The target was a flavodoxin-like domain-containing protein from Pediococcus, or possibly one domain of it, and the binder was a 66-residue minibinder.

Target sequence: MAKKVLIATYSRTGTTAKVAKALYELLPDADRFTIEVAPGIFSEEMTEVSEQATKQTETGNFPPLSKAIPNVSLYDLILVGSPVWNGAPATPIHSFLTDLQGYQGVVAPFYTFGGDPGIFEKTFKEWAGDLQVKAGHGGEKDLAAWVDELVK

Starting binder sequence: VTDAQYRYLVEILRHFVRFGRLTRRQFRFFARYQAPLKERFLREIGRVSPALARAYEELVRQNMGD

This is the structural model for those sequences.
Amino acid sequence: MAKKVLIATYSRTGTTAKVAKALYELLPDADRFTIEVAPGIFSEEMTEVSEQATKQTETGNFPPLSKAIPNVSLYDLILVGSPVWNGAPATPIHSFLTDLQGYQGVVAPFYTFGGDPGIFEKTFKEWAGDLQVKAGHGGEKDLAAWVDELVK
Amino acid sequence: VTDAQYRYLVEILRHFVRFGRLTRRQFRFFARYQAPLKERFLREIGRVSPALARAYEELVRQNMGD
């Protein structure tokens, strides 16, 4: 009995998208969704992105998605990809999880970072509200073991 | 956030300027606490210490995923 999987990914400059590509190879039948916000919302400069994300979080004015999420009622599992920003998920993830409320299956995050993931999974779980969250995965190594645990 | 956390952030940045890297424990603190302390840092130190301001920006860049 195979799980129906959606891989939903936000990536600003491609690092997280590279990890998503590795997941596509492990889960070739999974559907794919690119989490997007309007062009120009985020600067190309990383330190400005950090500041933008802080302001969005402090004011509660998270950027709306520029593309509506698909009908998710058929999925058993949604893998949610994000870079770590300020020790938390990228702010488009908040908008995605808000739009996802009502989904009855499992979500689990995968994330990319340079030094330390901070409180990414704690914040992800807080933003997920009533969604059923399972343990995520940091970085691009050992993805197969993580995927196997989630789909069995 | 506390005054003790702010003082430790400044200590971590001075360490980075001197040694060019952070310990894993220092980086974990930075990743977790830098954002809520940033406004105070810029107000009190960042505009008068270019070296610490550059260290801060570099550590932000190093920690962000993309």
């Amino acid at each position: 009995m195979a799980k129906k999987v959606l891989i939903a990914t936000y990536s600003r400059t491609g690092t997280t998208a590279k990890v998503a590509k590795a997941l596509y190879e492990l889960l070739p039948d999974a559907d794919r969704f690119t989490i997007e916000v309007a062009p120009g919302i985020f600067s190309e400069e990383m330190t400005e992105v950090s500041e933008q994300a802080t302001k969005q979080t402090e004011t509660g004015n998270f950027p709306p998605l520029s593309k509506a999420i698909p009908n998710v009622s058929l999925y058993d599992l949604i893998l949610v990809g994000s870079p770590v920003w300020n020790g938390a998920p990228a702010t488009p993830i908040h908008s995605f999880l808000t739009d996802l409320q009502g989904y009855q299956g499992v979500v689990a995050p995968f994330y990319t970072f340079g030094g330390d993931p901070g409180i990414f999974e704690k914040t992800f779980k807080e933003w997920a509200g009533d969604l059923q969250v399972k343990a995520g995965h940091g970085g691009e190594k050992d993805l197969a073991a993580w995927v196997d645990e989630l789909v069995k | 956030v506390t005054d003790a956390q702010y003082r430790y952030l400044v200590e971590i940045l001075r360490h980075f300027v001197r040694f060019g890297r952070l310990t894993r424990r220092q980086f974990r603190f930075f990743a977790r606490y830098q954002a809520p302390l940033k406004e105070r840092f810029l107000r009190e130190i960042g505009r008068v210490s270019p070296a610490l301001a550059r260290a801060y920006e570099e550590l932000v860049r190093q920690n962000m995923g993309d």

The site on the target comprised a loop and helix start from Ser11 to Thr16, a largely helical stretch from Glu45 to Glu58, and strand and loop segments around Trp85 and Gly115. The binder met it with its second and third helices and a short tail ending in Asp66. All structures and binding changes described here were computed, not observed in experiments. Every mutation was made in the binder, and each mutant was built from and compared with the best design so far.

## Mutant 1: positions 63 and 66

The Asn63Thr/Asp66Tyr mutant was predicted to bind the target worse. The binder's Asn63 had hydrogen-bonded to the target backbone from Gly114 to Asp116, while Asp66 had bonded to the target's Ser11, Thr16 and nearby backbone. Such a cluster of hydroxyl and amide groups suits a small carboxylate, and tyrosine was probably a poor substitute. The mutant could not be placed reliably on the target, so its contacts were unknown.

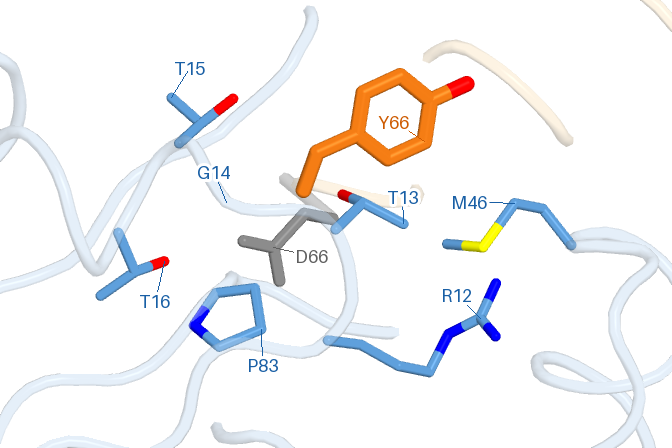
Asp66Tyr near the target's Arg12 to Thr16, Met46 and Pro83, with the old side chain gray, the new one orange and target residues blue. Each close-up shows one of several predicted models, with close polar atoms joined by dashes; the description keeps to bonds found in a majority of the models.

## Mutant 2: positions 60 and 66

In predicted binding, Val60Leu/Asp66Ser was impaired, and its position on the target was uncertain. The binder's Val60 had rested against the target's Thr47. Serine at 66 was small and polar but lacked aspartate's charge, which suggested that polarity alone was insufficient, although the larger leucine could also have been responsible.

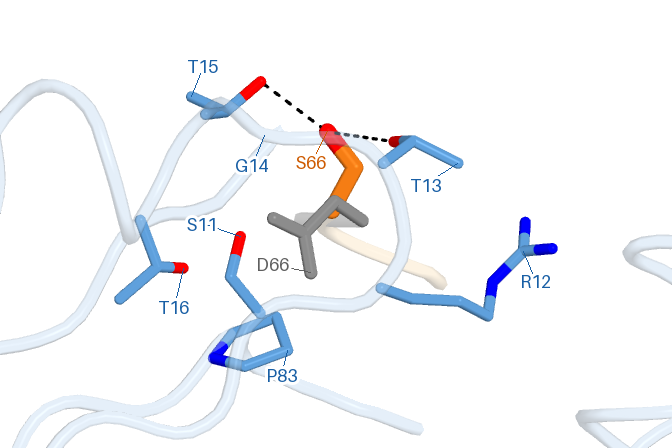
Asp66Ser beside the target's Ser11 to Thr16 and Pro83.

## Mutant 3: positions 38 and 64

In the model, Lys38Glu/Met64Leu appeared to leave the binder worse at binding, with no dependable bound arrangement. The binder's Lys38 had formed a salt bridge with the target's Glu51, which a glutamate would be expected to repel. Met64 had nestled among the target's Met46, Val49, Ser50 and Trp85, where a branched leucine may have fitted less well than flexible methionine.

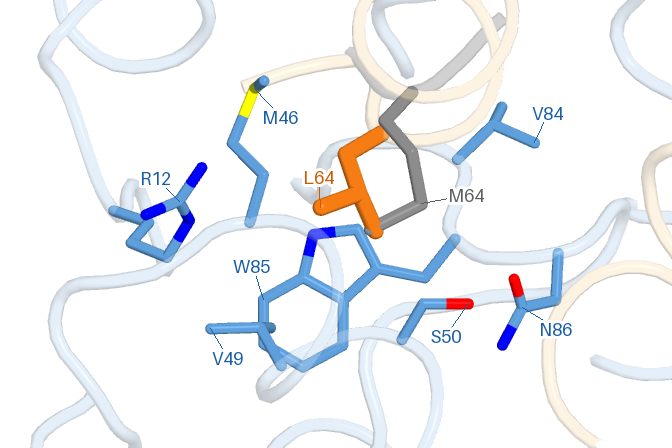
Met64Leu among target residues including Met46, Val49, Ser50 and Trp85.

## Mutant 4: positions 27 and 28

Phe27Lys/Arg28Leu was computed to be a weaker binder than the starting design. The binder's Phe27 had lain against the target's Gly115, and Arg28 against its Asp116. The mutations removed a flat ring from an exposed piece of backbone and put a hydrocarbon beside an acid. Either could have mattered, but the modelled complex was too uncertain to tell.

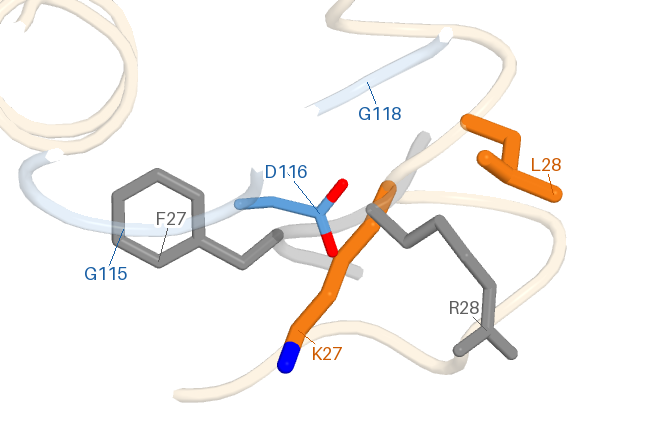
Phe27Lys and Arg28Leu by the target's Gly115, Asp116 and Gly118.

## Mutant 5: positions 31 and 62

The Ala31Ile/Gln62Leu mutant was expected to bind less well. The binder's Ile31 touched the target's Asp116, as alanine had. Leu62, however, only grazed the target's Gly114 and Gly115, without the backbone hydrogen bond that Gln62 had made to Gly115, and the binder's Arg32 lost contact with target Ile119. The bulkier isoleucine may have held the binder away from this loop.

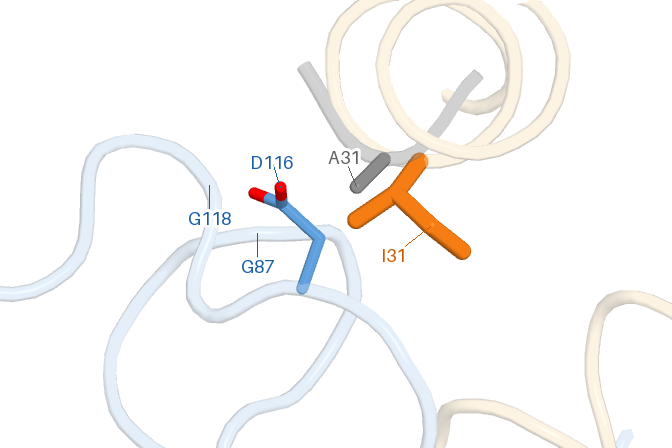
Ala31Ile near the target's Gly87, Asp116 and Gly118.

## Mutant 6: positions 62 and 66

Predicted binding was severely impaired for Gln62Ser/Asp66Leu, and no trustworthy complex emerged. Serine could in principle have kept the backbone bond from binder position 62 to the target's Gly115. Leucine at 66 could accept no side-chain hydrogen bonds from the target's Ser11 to Thr16 segment, making it the likelier cause.

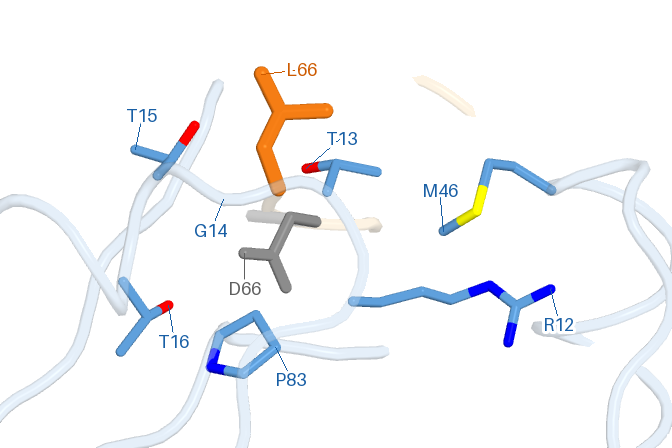
Asp66Leu beside the target's Arg12 to Thr16, Met46 and Pro83.

## Mutant 7: positions 63 and 65

Asn63His/Gly65Phe appeared to weaken binding in the model, and the binder's placement became unclear. Its Asn63 and Gly65 had bonded backbone to backbone with the target's Gly114 and Val84, respectively. Such close approaches probably left little room for rings, and replacing glycine would also have restricted the shapes open to the tail.

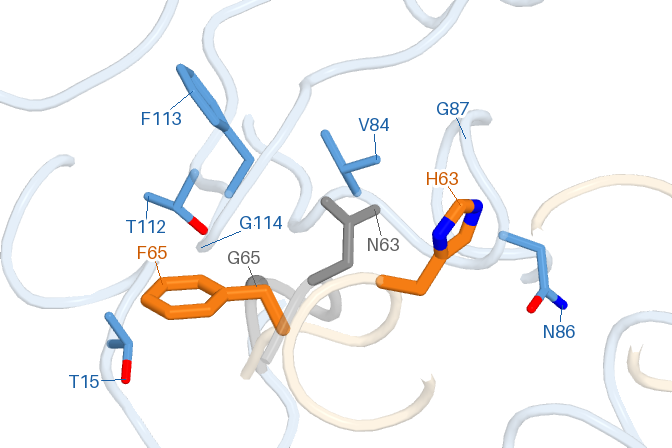
Asn63His and Gly65Phe near target residues including Val84, Asn86, Thr112 and Gly114.

## Mutant 8: positions 62 and 63

Gln62Leu/Asn63Ala was predicted to be a stronger binder than the starting design, and both mutations were carried forward. The binder's Leu62 kept the backbone bond to the target's Gly115 and also leaned on Gly114. Ala63 gave up asparagine's bonds to that loop and bonded through its backbone to the target's Asn86.

Elsewhere, the binder's Arg24 gained a salt bridge with target Asp116, Phe27 reached the same residue, and Ala31 met target Asn86. The binder lost its Arg32 contact with Ile119, its Ala35 contact with Asn86 and a bond from the Asp66 backbone to Arg12. Since Leu62 had also appeared in the weaker mutant 5, its value seemed to depend on its neighbours, with small residues at 31 and 63 perhaps letting the binder settle.

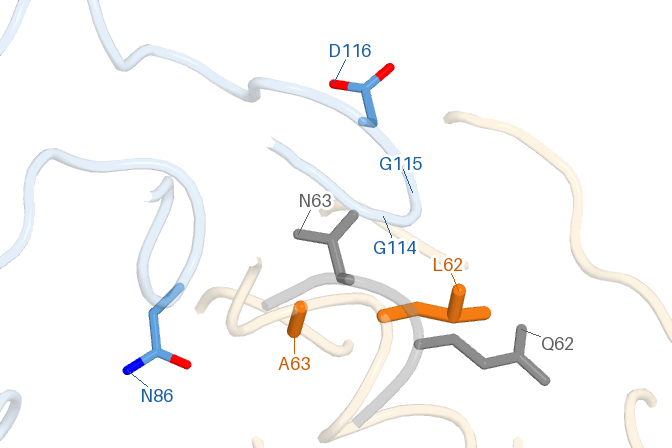
Gln62Leu and Asn63Ala beside the target's Asn86 and Gly114 to Asp116.

## Mutant 9: positions 28 and 34

The Arg28Trp/Gln34Leu mutant was predicted to bind far worse and could not be positioned with confidence. In the best design so far, the binder's Arg28 formed a salt bridge with the target's Asp116 and touched Gly118, while Gln34 hydrogen-bonded to the target's Ser50 and Asn86. The hydrophobic replacements could reproduce neither the charge pairing nor the amide's bonds, which plausibly explained the loss.

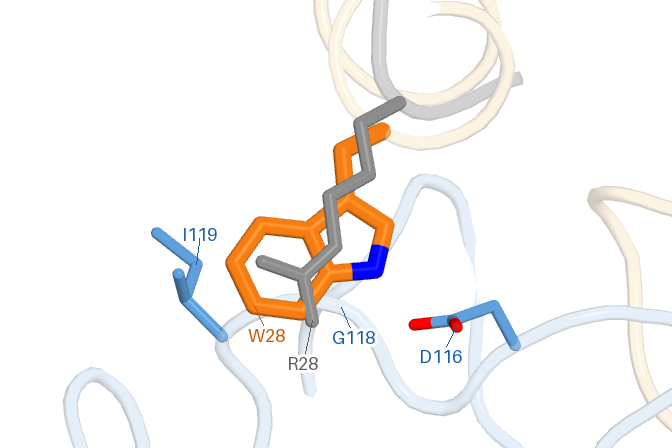
Arg28Trp near the target's Asp116, Gly118 and Ile119.

## Mutant 10: positions 28 and 38

In computed binding, Arg28Lys/Lys38Arg was impaired, although both charges were preserved. The binder's Lys28 scarcely reached the target's Asp116. Arg38 kept the salt bridge to target Glu51 but lacked lysine's bridge to Glu45 and hydrogen bond to Thr47. The binder's Tyr56, Leu62 and Met64 also lost contacts, while the Asp66 backbone regained its bond to target Arg12. Side-chain reach and shape seemed to matter as well as charge.

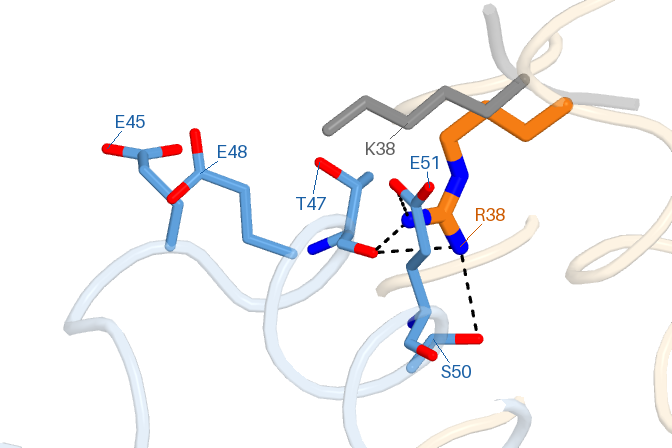
Lys38Arg among the target's Glu45, Thr47, Glu48, Ser50 and Glu51.

## Mutant 11: positions 28 and 60

In the model, Arg28Val/Val60Ile left the binder worse at binding. Its short, uncharged Val28 lost the target's Asp116 and only brushed Gly118. Ile60 touched the target's Thr47 but not Met46, whereas valine had touched both. The binder's Lys38 also lost its hold on target Glu45 and Thr47, so the added methyl group at 60 may have disturbed that neighbourhood.

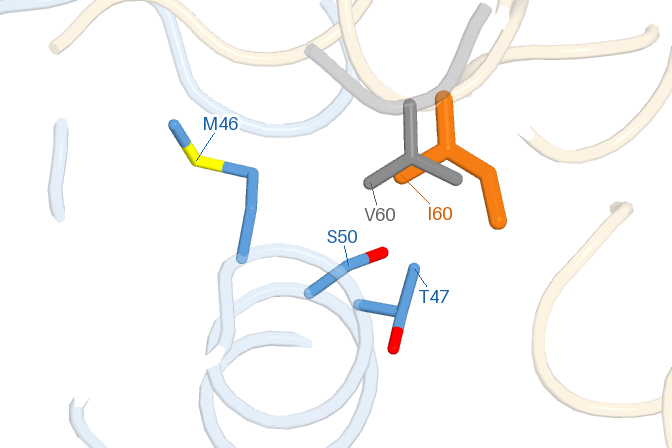
Val60Ile beside the target's Met46, Thr47 and Ser50.

## Mutant 12: positions 31 and 61

Against the best design so far, Ala31Leu/Arg61Gln was the weaker predicted binder. The binder's Leu31 still met the target's Asn86, but Gln61 made no lasting contact where arginine had lain against target Met46. The binder's Arg28 no longer nestled against Asp116, Lys38 lost Glu45, and Met64 lost its backbone bond to Trp85. As in mutant 5, a larger residue at 31 accompanied losses elsewhere, consistent with a tight space.

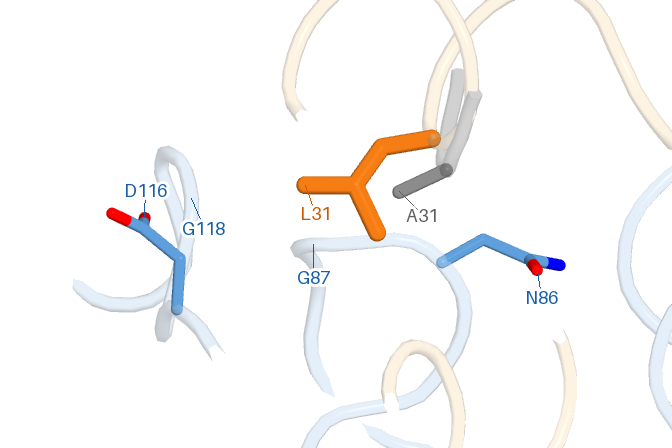
Ala31Leu near the target's Asn86, Gly87, Asp116 and Gly118.

## Mutant 13: positions 34 and 62

The Gln34Met/Leu62Arg mutant was expected to bind much less well. The binder's Met34 hardly touched the target's Ser50 and Asn86, to which glutamine had hydrogen-bonded. Arg62 kept the backbone bond to target Gly115 but rested on that residue instead of Gly114. The binder's Phe27 lost Gly115, and Arg28 lost Asp116. New contacts, including a salt bridge from binder Arg32 to target Glu58, apparently did not compensate.

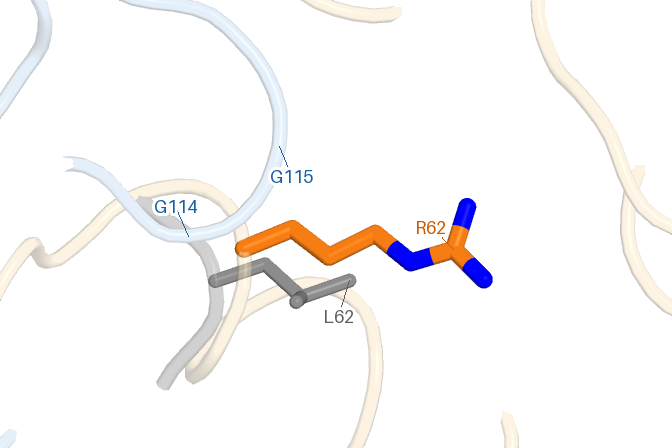
Leu62Arg beside the target's Gly114 and Gly115.

## Mutant 14: positions 35 and 38

Predicted binding was greatly impaired for Ala35Asn/Lys38Glu, with no reliable fit to the target. The binder's Ala35 had sat against the target's Glu51, and Lys38 had bridged Glu45 and Glu51. As in mutant 3, a negative charge between these acids was a likely cause, and asparagine may have added crowding.

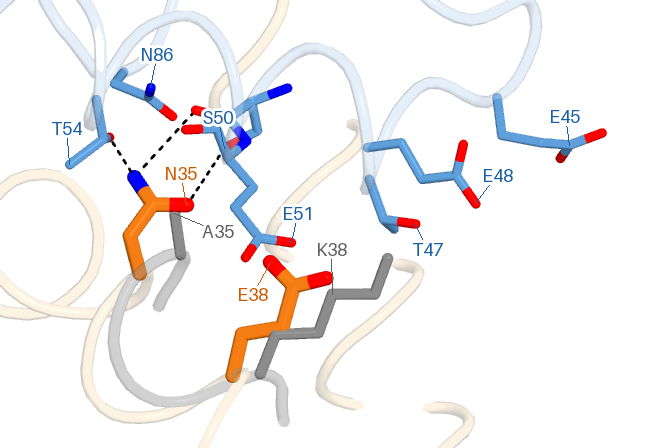
Ala35Asn and Lys38Glu near target residues including Glu45, Thr47, Glu51 and Thr54.

## Mutant 15: positions 19 and 36

In the model, Phe19His/Pro36Arg left the binder about as good at binding, and neither mutation was kept. Binder position 19 made no steady contact with either side chain. Pro36 had only skimmed the target's Thr54 and Glu58, whereas arginine lay against both and formed a salt bridge with Glu58. The binder's Lys38 meanwhile lost its bridge to target Glu45, perhaps cancelling the gain.

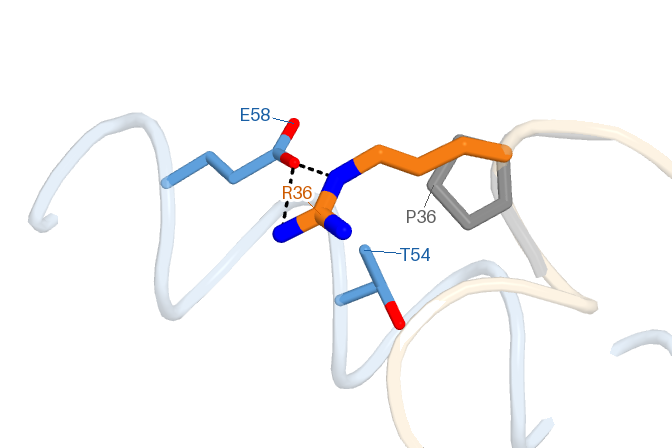
Pro36Arg beside the target's Thr54 and Glu58.

## Mutant 16: positions 33 and 39

Tyr33Gln/Glu39His was computed to be a stronger binder than the best design so far, and took its place. The binder's Glu39 had made only glancing contact with the target's Glu51, a like charge. Histidine rested against Glu51 and hydrogen-bonded to it, probably replacing repulsion with attraction, although binder Gln34 lost its bond to target Asn86. Position 33 had no steady target contact before or after, so the contacts did not explain any part it played.

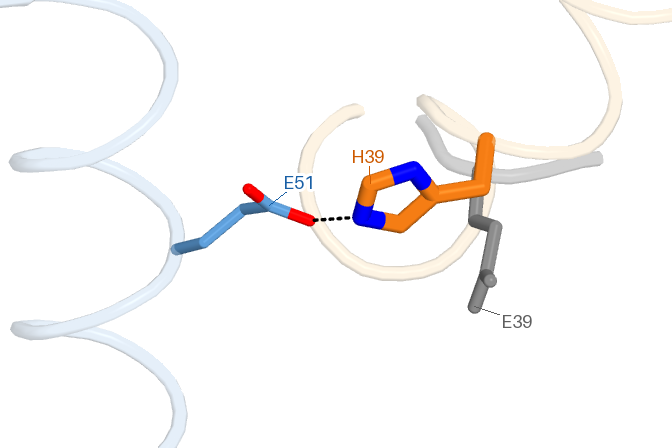
Glu39His beside the target's Glu51.

## Mutant 17: positions 34 and 36

The Gln34Asn/Pro36Arg mutant was predicted to bind better, and both mutations were carried forward. The binder's Gln34 had retained only its bond to the target's Ser50, but the shorter asparagine bonded to both Ser50 and Asn86. Arg36 kept proline's contact with target Thr54 and added a salt bridge to Glu58. That bridge had brought no net gain in mutant 15, so the benefit may have come from Asn34 or from the combination.

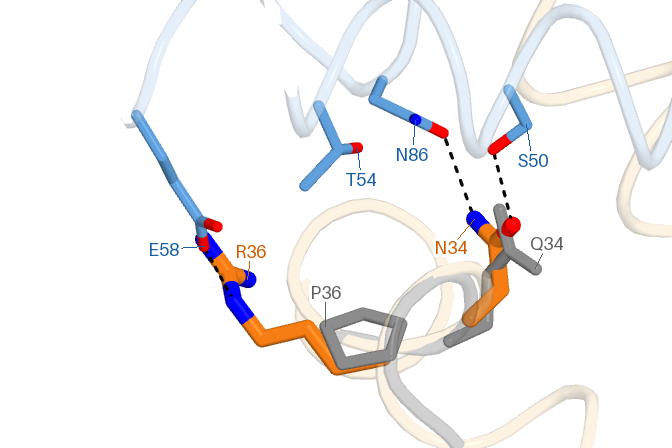
Gln34Asn and Pro36Arg near the target's Ser50, Thr54, Glu58 and Asn86.

## Mutant 18: positions 39 and 60

In predicted binding, His39Leu/Val60Ile was severely impaired, and the complex was poorly defined. Leucine could not supply the hydrogen bond from binder His39 to the target's Glu51. Isoleucine again enlarged the valine that had fitted against the target's Met46 and Thr47, and both changes may have contributed.

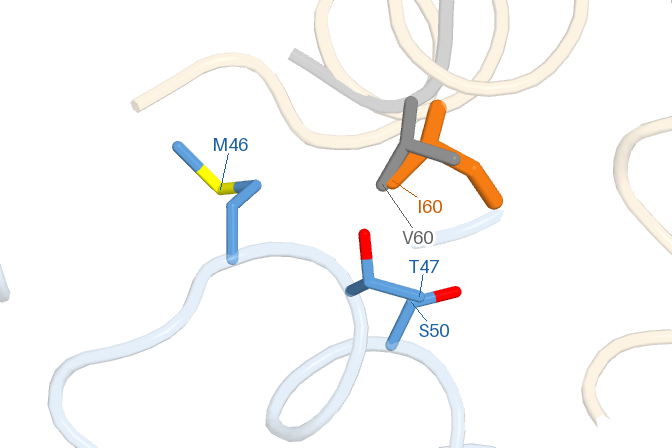
Val60Ile near the target's Met46, Thr47 and Ser50.

## Mutant 19: positions 34 and 61

In the model, Asn34Arg/Arg61Ser left the binder far worse at binding, with no convincing placement. The binder's Arg61 had by then been only lightly in touch with the target's Met46, whereas Asn34 had linked the target's Ser50 and Asn86. The likelier explanation was that arginine, though able to donate hydrogen bonds, was too long for that space.

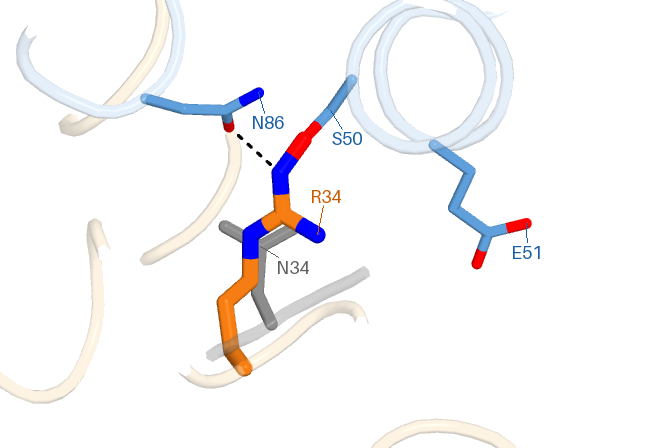
Asn34Arg among the target's Ser50, Glu51 and Asn86.

## The final design

The best design overall was mutant 17, which differed from the start by Tyr33Gln/Gln34Asn/Pro36Arg/Glu39His/Gln62Leu/Asn63Ala. It was predicted to bind far better than the starting design, and its interface was modelled with confidence.

Final binder sequence: VTDAQYRYLVEILRHFVRFGRLTRRQFRFFARQNARLKHRFLREIGRVSPALARAYEELVRLAMGD

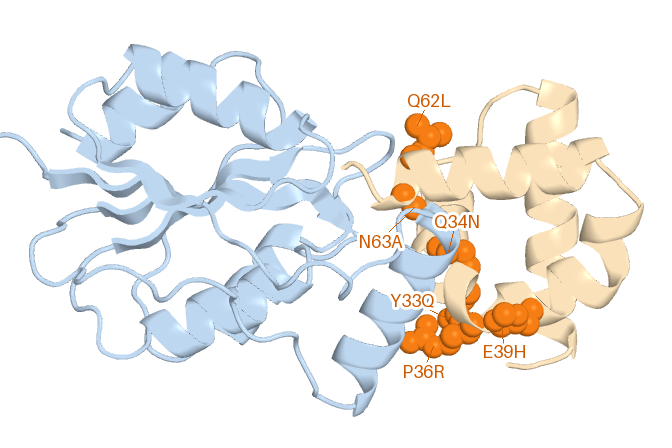
The whole final complex, with the target pale blue, the binder pale orange and side chains that differ from the start as orange spheres.

## What the predictions favored

Because mutations came in pairs, the preferences at individual positions remained inferences. Along the binder's second helix, the predictions favored positive or hydrogen-bonding side chains facing the target's acids: Arg24 and Arg28 at Asp116, Lys38 and His39 at Glu51, and Arg36 at Glu58. A compact amide at 34 suited the target's Ser50 and Asn86. Phe27 covered the target's Gly115, and alanines at 31 and 35 allowed a close approach.

In the third helix and tail, they favored Val60 against the target's Met46 and Thr47, with Tyr56 also on Thr47, and Met64 among the target's Met46, Val49, Ser50 and Trp85. Leu62 with Ala63 allowed backbone bonds to the target's Gly115 and Asn86. A flexible Gly65 led into Asp66, whose small acidic side chain suited the hydrogen-bond donors from Ser11 to Thr16.

The changes to avoid, on these predictions, were an acid at binder position 38, hydrophobic side chains at 28, 34 or 39, added bulk at 31, 60, 63 or 65, a long arginine at 34, and replacement of Asp66. Even exchanging arginine and lysine at 28 and 38 lowered predicted binding, suggesting that this target required a match in shape as well as charge.